# Nanobody substitutions against a Terasakiella substrate-binding protein

The surface covered by this nanobody lay on a substrate-binding periplasmic protein from Terasakiella. It comprised a patch of aromatic and small side chains that met CDR3, a helix touched by CDR1 and CDR2, and a loop and adjoining helix that rested against the framework. Every structure and binding outcome here was computed, and nothing was measured.

Target sequence: MKVLAYLFLFHCCFAFTESRATGLTFYTEHFPPYSYVENGSEELKGISVEIVNEILKRTKFSHSVRLLPWNRAYELTLTHKNACLFSTGRTADREPLFKWISPFTEVSMVLFSQKVNPIKINSLEELEHYRIGGYLGDAAANYLMDHNISIENVTNNFFNIKKLEKGRIDLWATGELAGLQIAQKAGYANLHKAYTLMTLPGGIACNRQTDDILIARMQDELKTLYDEGFIAQVYQRYMPELTIPSY

Starting nanobody: EVQLVESGGGVVQPGRSLRLSCAASGFKFSDYVMHWVRQAPGKGLEWIGNIYSDGATNYNPSLKSLVTISRDDSTNTLYLQMNSLRAEDTAIYYCAKDKKPSSGLGFNYEFDYWGKGTLVTVSS

Here is the predicted structure of the unmutated complex.
Amino acid sequence: MKVLAYLFLFHCCFAFTESRATGLTFYTEHFPPYSYVENGSEELKGISVEIVNEILKRTKFSHSVRLLPWNRAYELTLTHKNACLFSTGRTADREPLFKWISPFTEVSMVLFSQKVNPIKINSLEELEHYRIGGYLGDAAANYLMDHNISIENVTNNFFNIKKLEKGRIDLWATGELAGLQIAQKAGYANLHKAYTLMTLPGGIACNRQTDDILIARMQDELKTLYDEGFIAQVYQRYMPELTIPSY
Amino acid sequence: EVQLVESGGGVVQPGRSLRLSCAASGFKFSDYVMHWVRQAPGKGLEWIGNIYSDGATNYNPSLKSLVTISRDDSTNTLYLQMNSLRAEDTAIYYCAKDKKPSSGLGFNYEFDYWGKGTLVTVSS
């Protein structure tokens, strides 16, 4: 009777320990095609969502995922242990604020040329030979101005497509995602990515108090997903024109 | 309704400093990237810089030694500090709201609302 009771209590203690593993709370924002809900749905979708869900499935971590406005998701992640935020750019300012599982997003500033007359650019120095259109206050336009490269800014980015189509500019400086979306809305498929000005990698940003073991396991699963071609397959399904991040 | 009201303009001597304010209402100011733009007499629009909801700033390279942009989300106010003013800084100064909320991945692409502007005249 005493020995059986002792073994039974010992077995229950192990079960309680396993059930008390700390769950992770994941936040994200509405930013198609990376993370979003469709009209009339509560189902979270997107490139980042599929990658994060697969990581969490493989780690078997207890978790929840919520879509919130960026500032609220950002504040909750800064202030709450075991909170994580995804679809998050890994900037120099953010680097020390979080523990990271990355990269699996990449936001780029690019130069587009016409597809039928593709321009190959190998360096910034070559740009002096080209007429470049931009958008006033855009990050790509500002990057070029910072490098003393002359550009023709407009106040409506749709005019850059018209200028490119008519050969009034050779290159269109824009964010890659925004440029592809504007072209899609305009029914203009004649884009070639001539050059990448800069990239901002991103992924999951977790609160500084998150256990390093949890971070390391998620990072290991991310590496495995790259090795399996899973990341490339997800990008292909959502938006094949987007730059796929490199591990 | 979205409103942006600039203030603090006026006549100032060369070499002096000036701080402009933009009072914002009708939207959640703390969620948006905000911009300063100017237009000198007879010139096109010139972007000065912006500030993200997390306080990150970007500047027109030709102006970045002269200007500092800040925001106070508790008072819904955008600021432009200008130093060492020159006659060529004479312009109407506008604040503008980015069309899209700040995000973790996105870049700014479009302005949807502008203030009426405040005139700065730099004159000896």

Numbering runs sequentially along each chain, without an antibody scheme, and all substitutions were in the binder.

At the start, binder Leu105 sat among target Phe31, Tyr34, Ser87, Thr88 and Val107, while the backbone of binder Gly104 hydrogen-bonded to target Glu29, Gly89 and Arg94. Binder Phe107 covered target Val107, Ser108, Met109 and Ala139. From the framework, Leu45 and Trp47 leaned on target Leu136.

## Round 1: Asn108→Asp

The predicted effect of Asn108→Asp in CDR3 was unfavorable for binding. The asparagine had only grazed Asp138, in a target loop, and the variant could not be placed on the target with confidence. A neutral amide may have suited this spot better than a charge, though so light a contact was thin evidence. The starting design remained the running best.

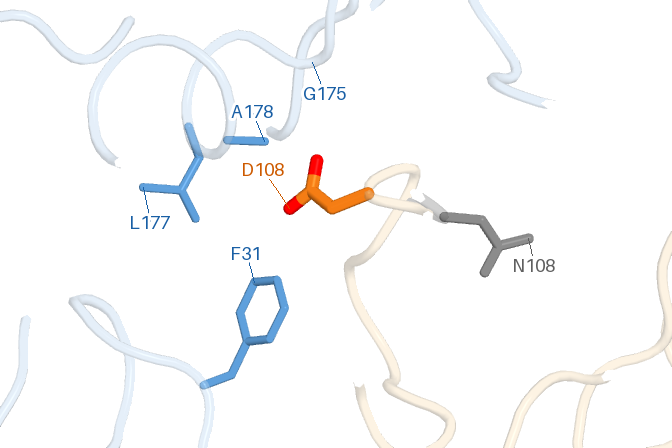
Asn108→Asp, with the old side chain in gray, the new one in orange, and target Phe31, Gly175, Leu177 and Ala178 in blue. In every panel, a dashed line is a polar contact in that particular model; only those that persist from model to model count as bonds in the text.

## Round 2: Asn108→Arg

Benchmarked against the running best, the Asn108→Arg variant ranked lower for predicted binding. Arginine could in principle have paired with target Asp138, but no reliable pose emerged. With both charges now rejected, the likelier reading was that the position preferred a compact, neutral side chain.

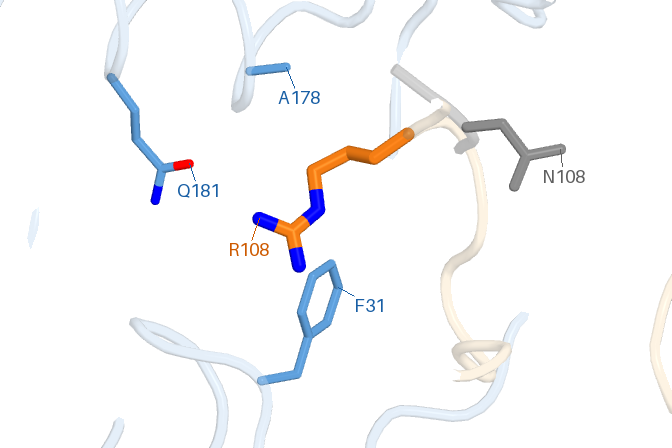
Asn108→Arg beside target Phe31, Ala178 and Gln181.

## Round 3: Ser102→Lys

Following Ser102→Lys in CDR3, the complex was predicted to be less stable. The serine had brushed target Glu29 and Trp70, while the lysine variant's placement was too uncertain to assign contacts. A long side chain may have been hard to accommodate, even with an acid nearby. Serine stayed.

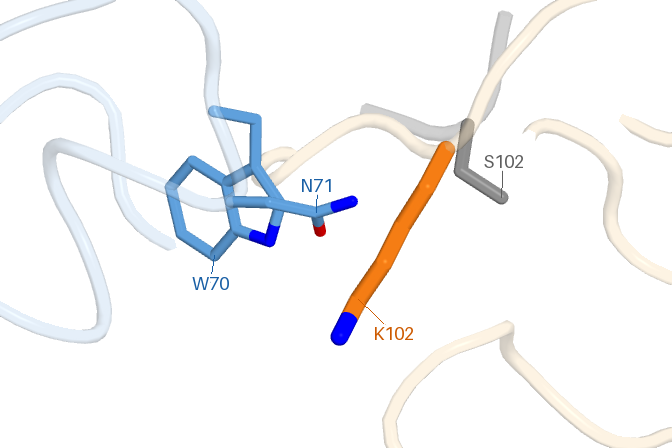
Ser102→Lys with target Trp70 and Asn71.

## Round 4: Ser103→Ala

For Ser103→Ala, the computed binding outlook was likely negative, and the substitution was dropped. This CDR3 serine had lightly touched target Glu29, Phe31, Trp70 and Arg94. Alanine removed only a hydroxyl, yet left no dependable pose, a result those faint contacts did not explain.

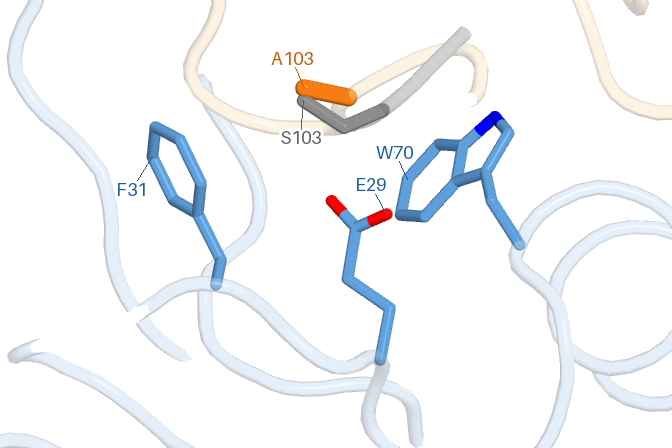
Ser103→Ala near target Glu29, Phe31 and Trp70.

## Round 5: Leu105→Lys

When Leu105→Lys was applied in CDR3, contact with the target was expected to weaken greatly. Leucine had nestled against the rings of target Phe31 and Tyr34, along with Ser87, Thr88 and Val107. The variant had no trustworthy pose and was discarded. Lysine probably paid heavily for bringing a charge, which needs water or a partner, into a site suited to a branched hydrocarbon.

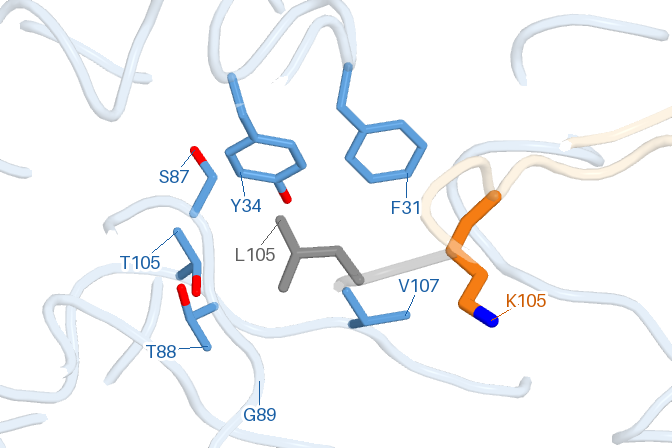
Leu105→Lys, overlaid on the earlier design's pose, among target Phe31, Tyr34, Ser87, Thr88 and Val107.

## Round 6: Asp31→Ser

Under Asp31→Ser in CDR1, predicted affinity went down. Aspartate had made marginal contact with Asn71 on a target helix, and the serine variant's position on the target was unresolved. The shorter side chain may have been less able to reach that amide. The running best was still the starting design.

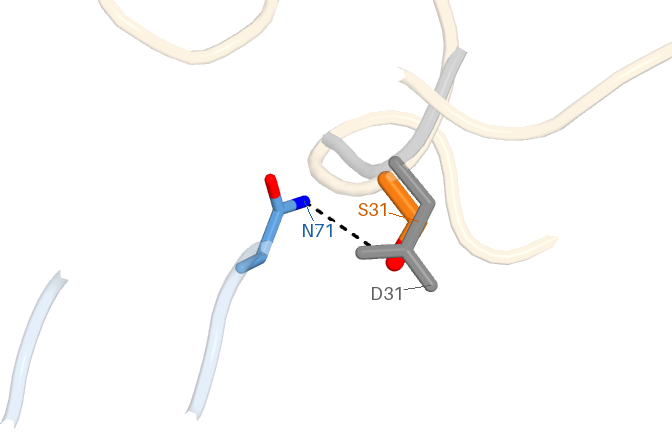
Asp31→Ser next to target Asn71.

## Round 7: Ser103→Phe, Gly106→Met and Glu110→Trp

Together, Ser103→Phe, Gly106→Met and Glu110→Trp had an unfavorable effect on modelled binding. Binder Ser103 and Gly106 had both skimmed target Phe31, and binder Glu110 had rested on target Tyr135. The added bulk may have crowded or reshaped CDR3, but there was no reliable pose to inspect and no way to apportion blame. None was kept.

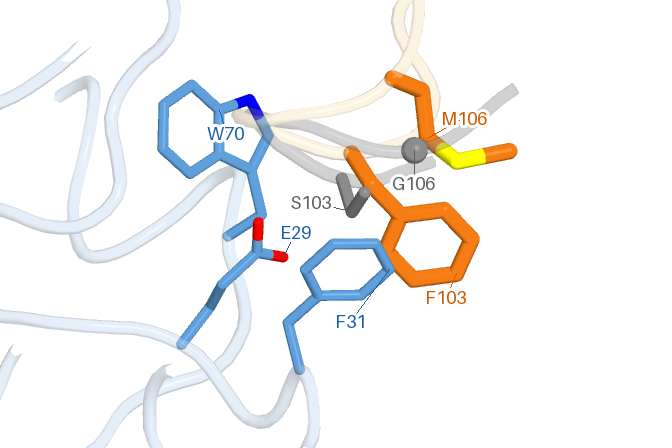
Ser103→Phe and Gly106→Met with target Glu29, Phe31 and Trp70.

## Round 8: Phe111→Met

Compared with the running best, the Phe111→Met variant ranked higher for predicted binding and took its place. At this CDR3 position, both residues made a backbone hydrogen bond to target Tyr135 and packed against target Leu136, so the contacts did not explain the gain. Flexible methionine may simply have fitted against that loop more easily than a rigid ring.

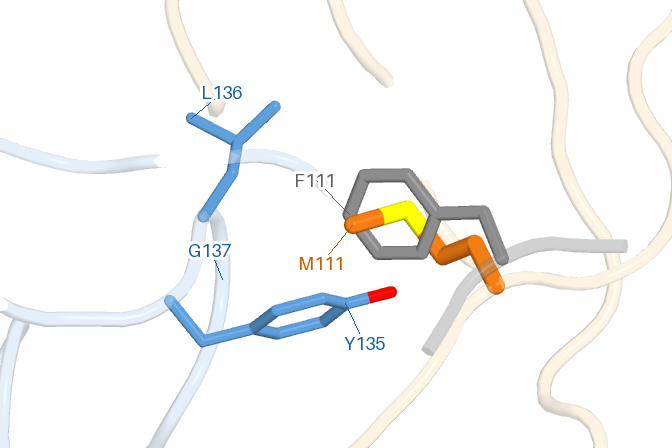
Phe111→Met alongside target Tyr135, Leu136 and Gly137.

## Round 9: Lys28→Thr, Asp54→Glu and Ala56→Ile

Following Lys28→Thr, Asp54→Glu and Ala56→Ile, the modelled complex was far more stable, and all three joined Met111 in the running best.

In CDR2, Asp54 had only packed against target Tyr74. Glutamate, one methylene longer, kept that contact and added a hydrogen bond to target Trp70 and a salt bridge with target Arg94. Binder Ile56 reached target Asp93, where alanine had made no lasting contact. Position 28 in CDR1 had no stable partner before or after. Extra reach from CDR2 was a plausible explanation, although this round isolated none of the substitutions.

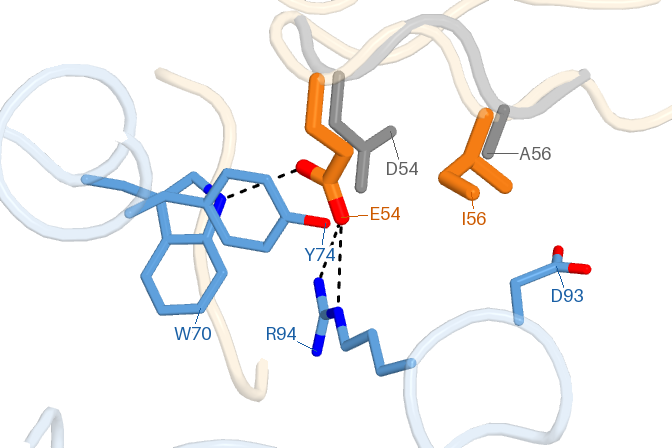
Asp54→Glu and Ala56→Ile with target Trp70, Tyr74, Asp93 and Arg94.

## Round 10: Ser53→Tyr, Gly104→Asp and Phe107→His

The computed binding outlook for Ser53→Tyr, Gly104→Asp and Phe107→His was strongly negative, so the running best stood.

In CDR2, Tyr53 kept serine's contact with target Asn71 and added a hydrogen bond to target Glu75. Binder Asp104 still bonded to target Glu29 and Gly89, touched target Trp70, and formed a salt bridge with target Arg94, while binder Glu54 lost its own bridge to that arginine. Binder His107 retained none of phenylalanine's packing, which by then involved target Thr91, Val107 and Leu200. Binder Ile56 also let go of target Asp93, as did binder Ser103 of target Phe31.

Competition for the arginine and lost hydrophobic packing may together have outweighed the new polar bonds.

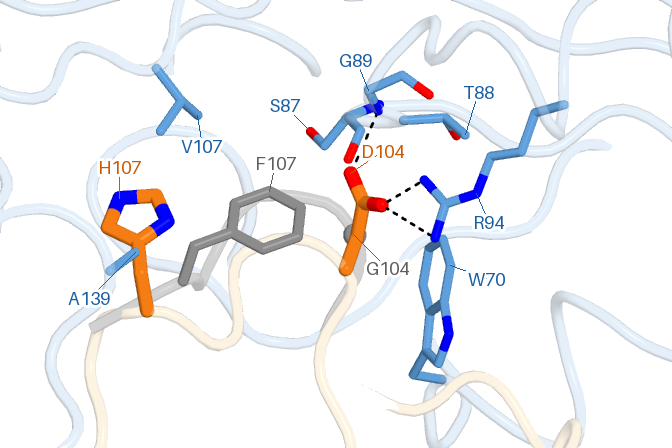
Gly104→Asp and Phe107→His amid target Trp70, Gly89, Arg94, Val107 and Ala139.

## Round 11: Gly106→Glu

With Gly106→Glu applied, the hold on the target was expected to weaken sharply. Glycine had just reached target Phe31, whereas glutamate found no consistent partner. Its neighbors suffered too: binder Ser103 came off target Phe31, and binder Leu105 came off target Thr105. This suggested that a larger side chain disturbed the loop's shape, and glycine was retained.

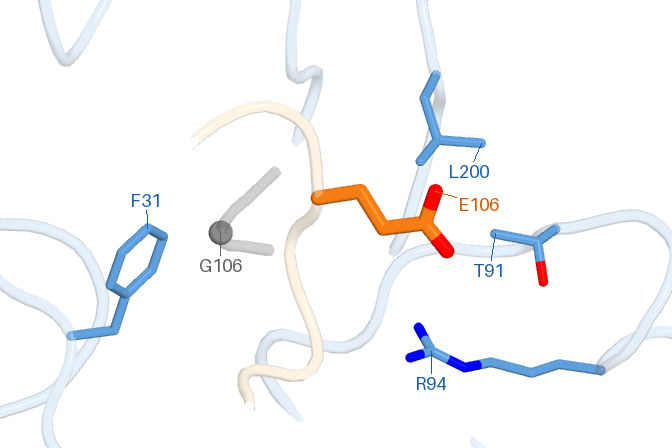
Gly106→Glu with target Phe31, Thr91, Arg94 and Leu200.

## Round 12: Gly104→Leu

Under Gly104→Leu, computed affinity fell steeply, and the variant was set aside. Leucine preserved the backbone hydrogen bonds to target Glu29, Gly89 and Arg94 and added packing against target Glu29, Trp70, Leu85 and Ser87. Binder Ser53 also gained a hydrogen bond to target Asn71.

However, binder Glu54 lost its bond to target Trp70, and binder Leu105 lost touch with target Thr88. The extra contacts may have reflected crowding in a space best suited to glycine.

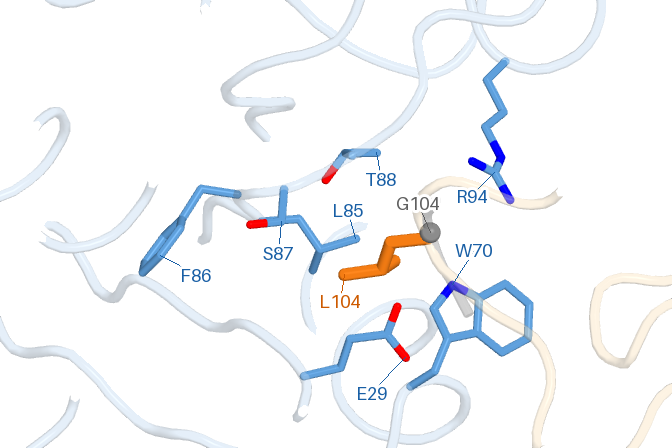
Gly104→Leu among target Glu29, Trp70, Leu85, Ser87, Thr88 and Arg94.

## Round 13: Ser103→Gly

The predicted effect of Ser103→Gly was roughly neutral for binding, and the running best kept its serine. Glycine gave up the packing against target Phe31 but maintained the backbone hydrogen bond to target Arg94, suggesting that the side chain contributed little here. Alanine had fared worse in round 4, though in a different background, so the two were not directly comparable.

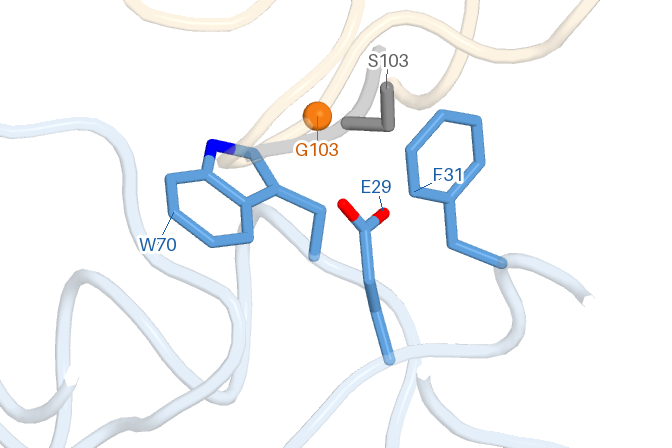
Ser103→Gly near target Glu29, Phe31 and Trp70.

## Round 14: Tyr52→His

Benchmarked against the running best, the Tyr52→His variant ranked higher for predicted binding and was carried forward. Neither residue at this CDR2 position made sustained contact with the target, and elsewhere binder Phe107 lost its packing against target Val107. The contacts therefore did not account for the gain, which may have been an indirect effect on loop conformation.

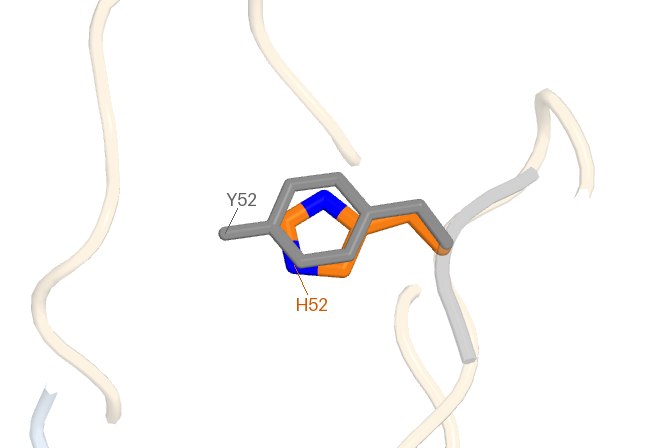
Tyr52→His, with no target residue close enough to be drawn.

## Round 15: Glu54→Asp, Asp98→Asn and Ser103→Thr

Following Glu54→Asp, Asp98→Asn and Ser103→Thr, the complex was predicted to be much less stable, and the set was rejected. Binder Asp54 still touched target Tyr74 but lacked the hydrogen bond to target Trp70 and the salt bridge with target Arg94. CDR3 position 98 had no persistent target contact in either form, while binder Thr103 packed against target Glu29 as well as Phe31.

Elsewhere, binder Phe107 picked up target Val107, Met109 and Ala139, but binder Tyr109 lost its packing against target Gly137 and its backbone bond to target Asp138. The result agreed with round 9 in suggesting that length mattered at position 54, again without isolating it.

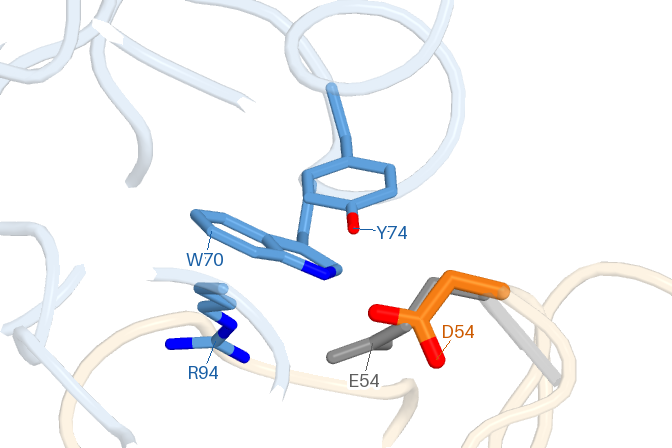
Glu54→Asp with target Trp70, Tyr74 and Arg94.

## The overall best design

The round 14 design finished on top, ranking far above the start for predicted binding, with a confidently modelled interface. It carried Lys28→Thr, Tyr52→His, Asp54→Glu, Ala56→Ile and Phe111→Met.

Final nanobody: EVQLVESGGGVVQPGRSLRLSCAASGFTFSDYVMHWVRQAPGKGLEWIGNIHSEGITNYNPSLKSLVTISRDDSTNTLYLQMNSLRAEDTAIYYCAKDKKPSSGLGFNYEMDYWGKGTLVTVSS

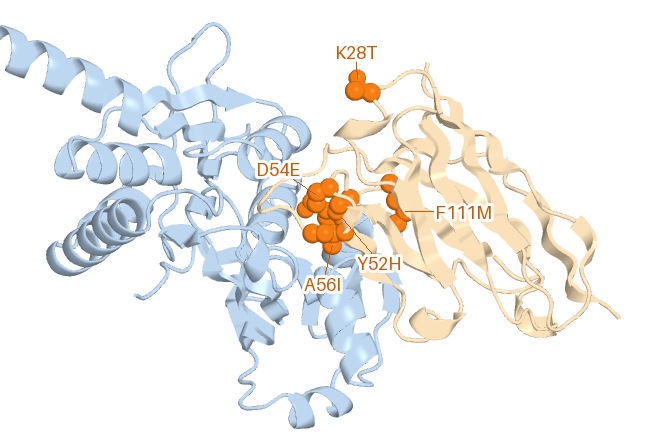
The whole final complex, with the target in pale blue, the binder in pale orange, and side chains that differ from the start as orange spheres.

## What this target wanted from a binder

The predictions favored a compact CDR3 tip. Binder Gly104 offered its backbone to target Glu29, Gly89 and Arg94, hydrophobic Leu105 occupied the patch around target Phe31 and Tyr34, and glycine was preferred at position 106. Further along the final binder, Phe107 lay against target Leu200, neutral Asn108 hydrogen-bonded to target Asp138 and Thr174, and Tyr109 covered target Gly137 and Asp138. Methionine outranked phenylalanine at binder position 111, whose backbone bonded to target Tyr135.

In CDR2, the predictions favored histidine over tyrosine at 52 and a combination that included a long acid at 54, reaching target Trp70 and Arg94, and isoleucine at 56. CDR1 Asp31 bonded to target Asn71. Framework Leu45, Trp47 and Pro61 supplied further packing but were never varied.

In the binder, the predictions argued most strongly against lysine at 105 and larger residues at 104 or 106, and also against either charge at 108, lysine at 102, alanine at 103 and serine at 31. They generally favored preserving the network around binder Glu54, Gly104 and Leu105 over adding contacts at its expense.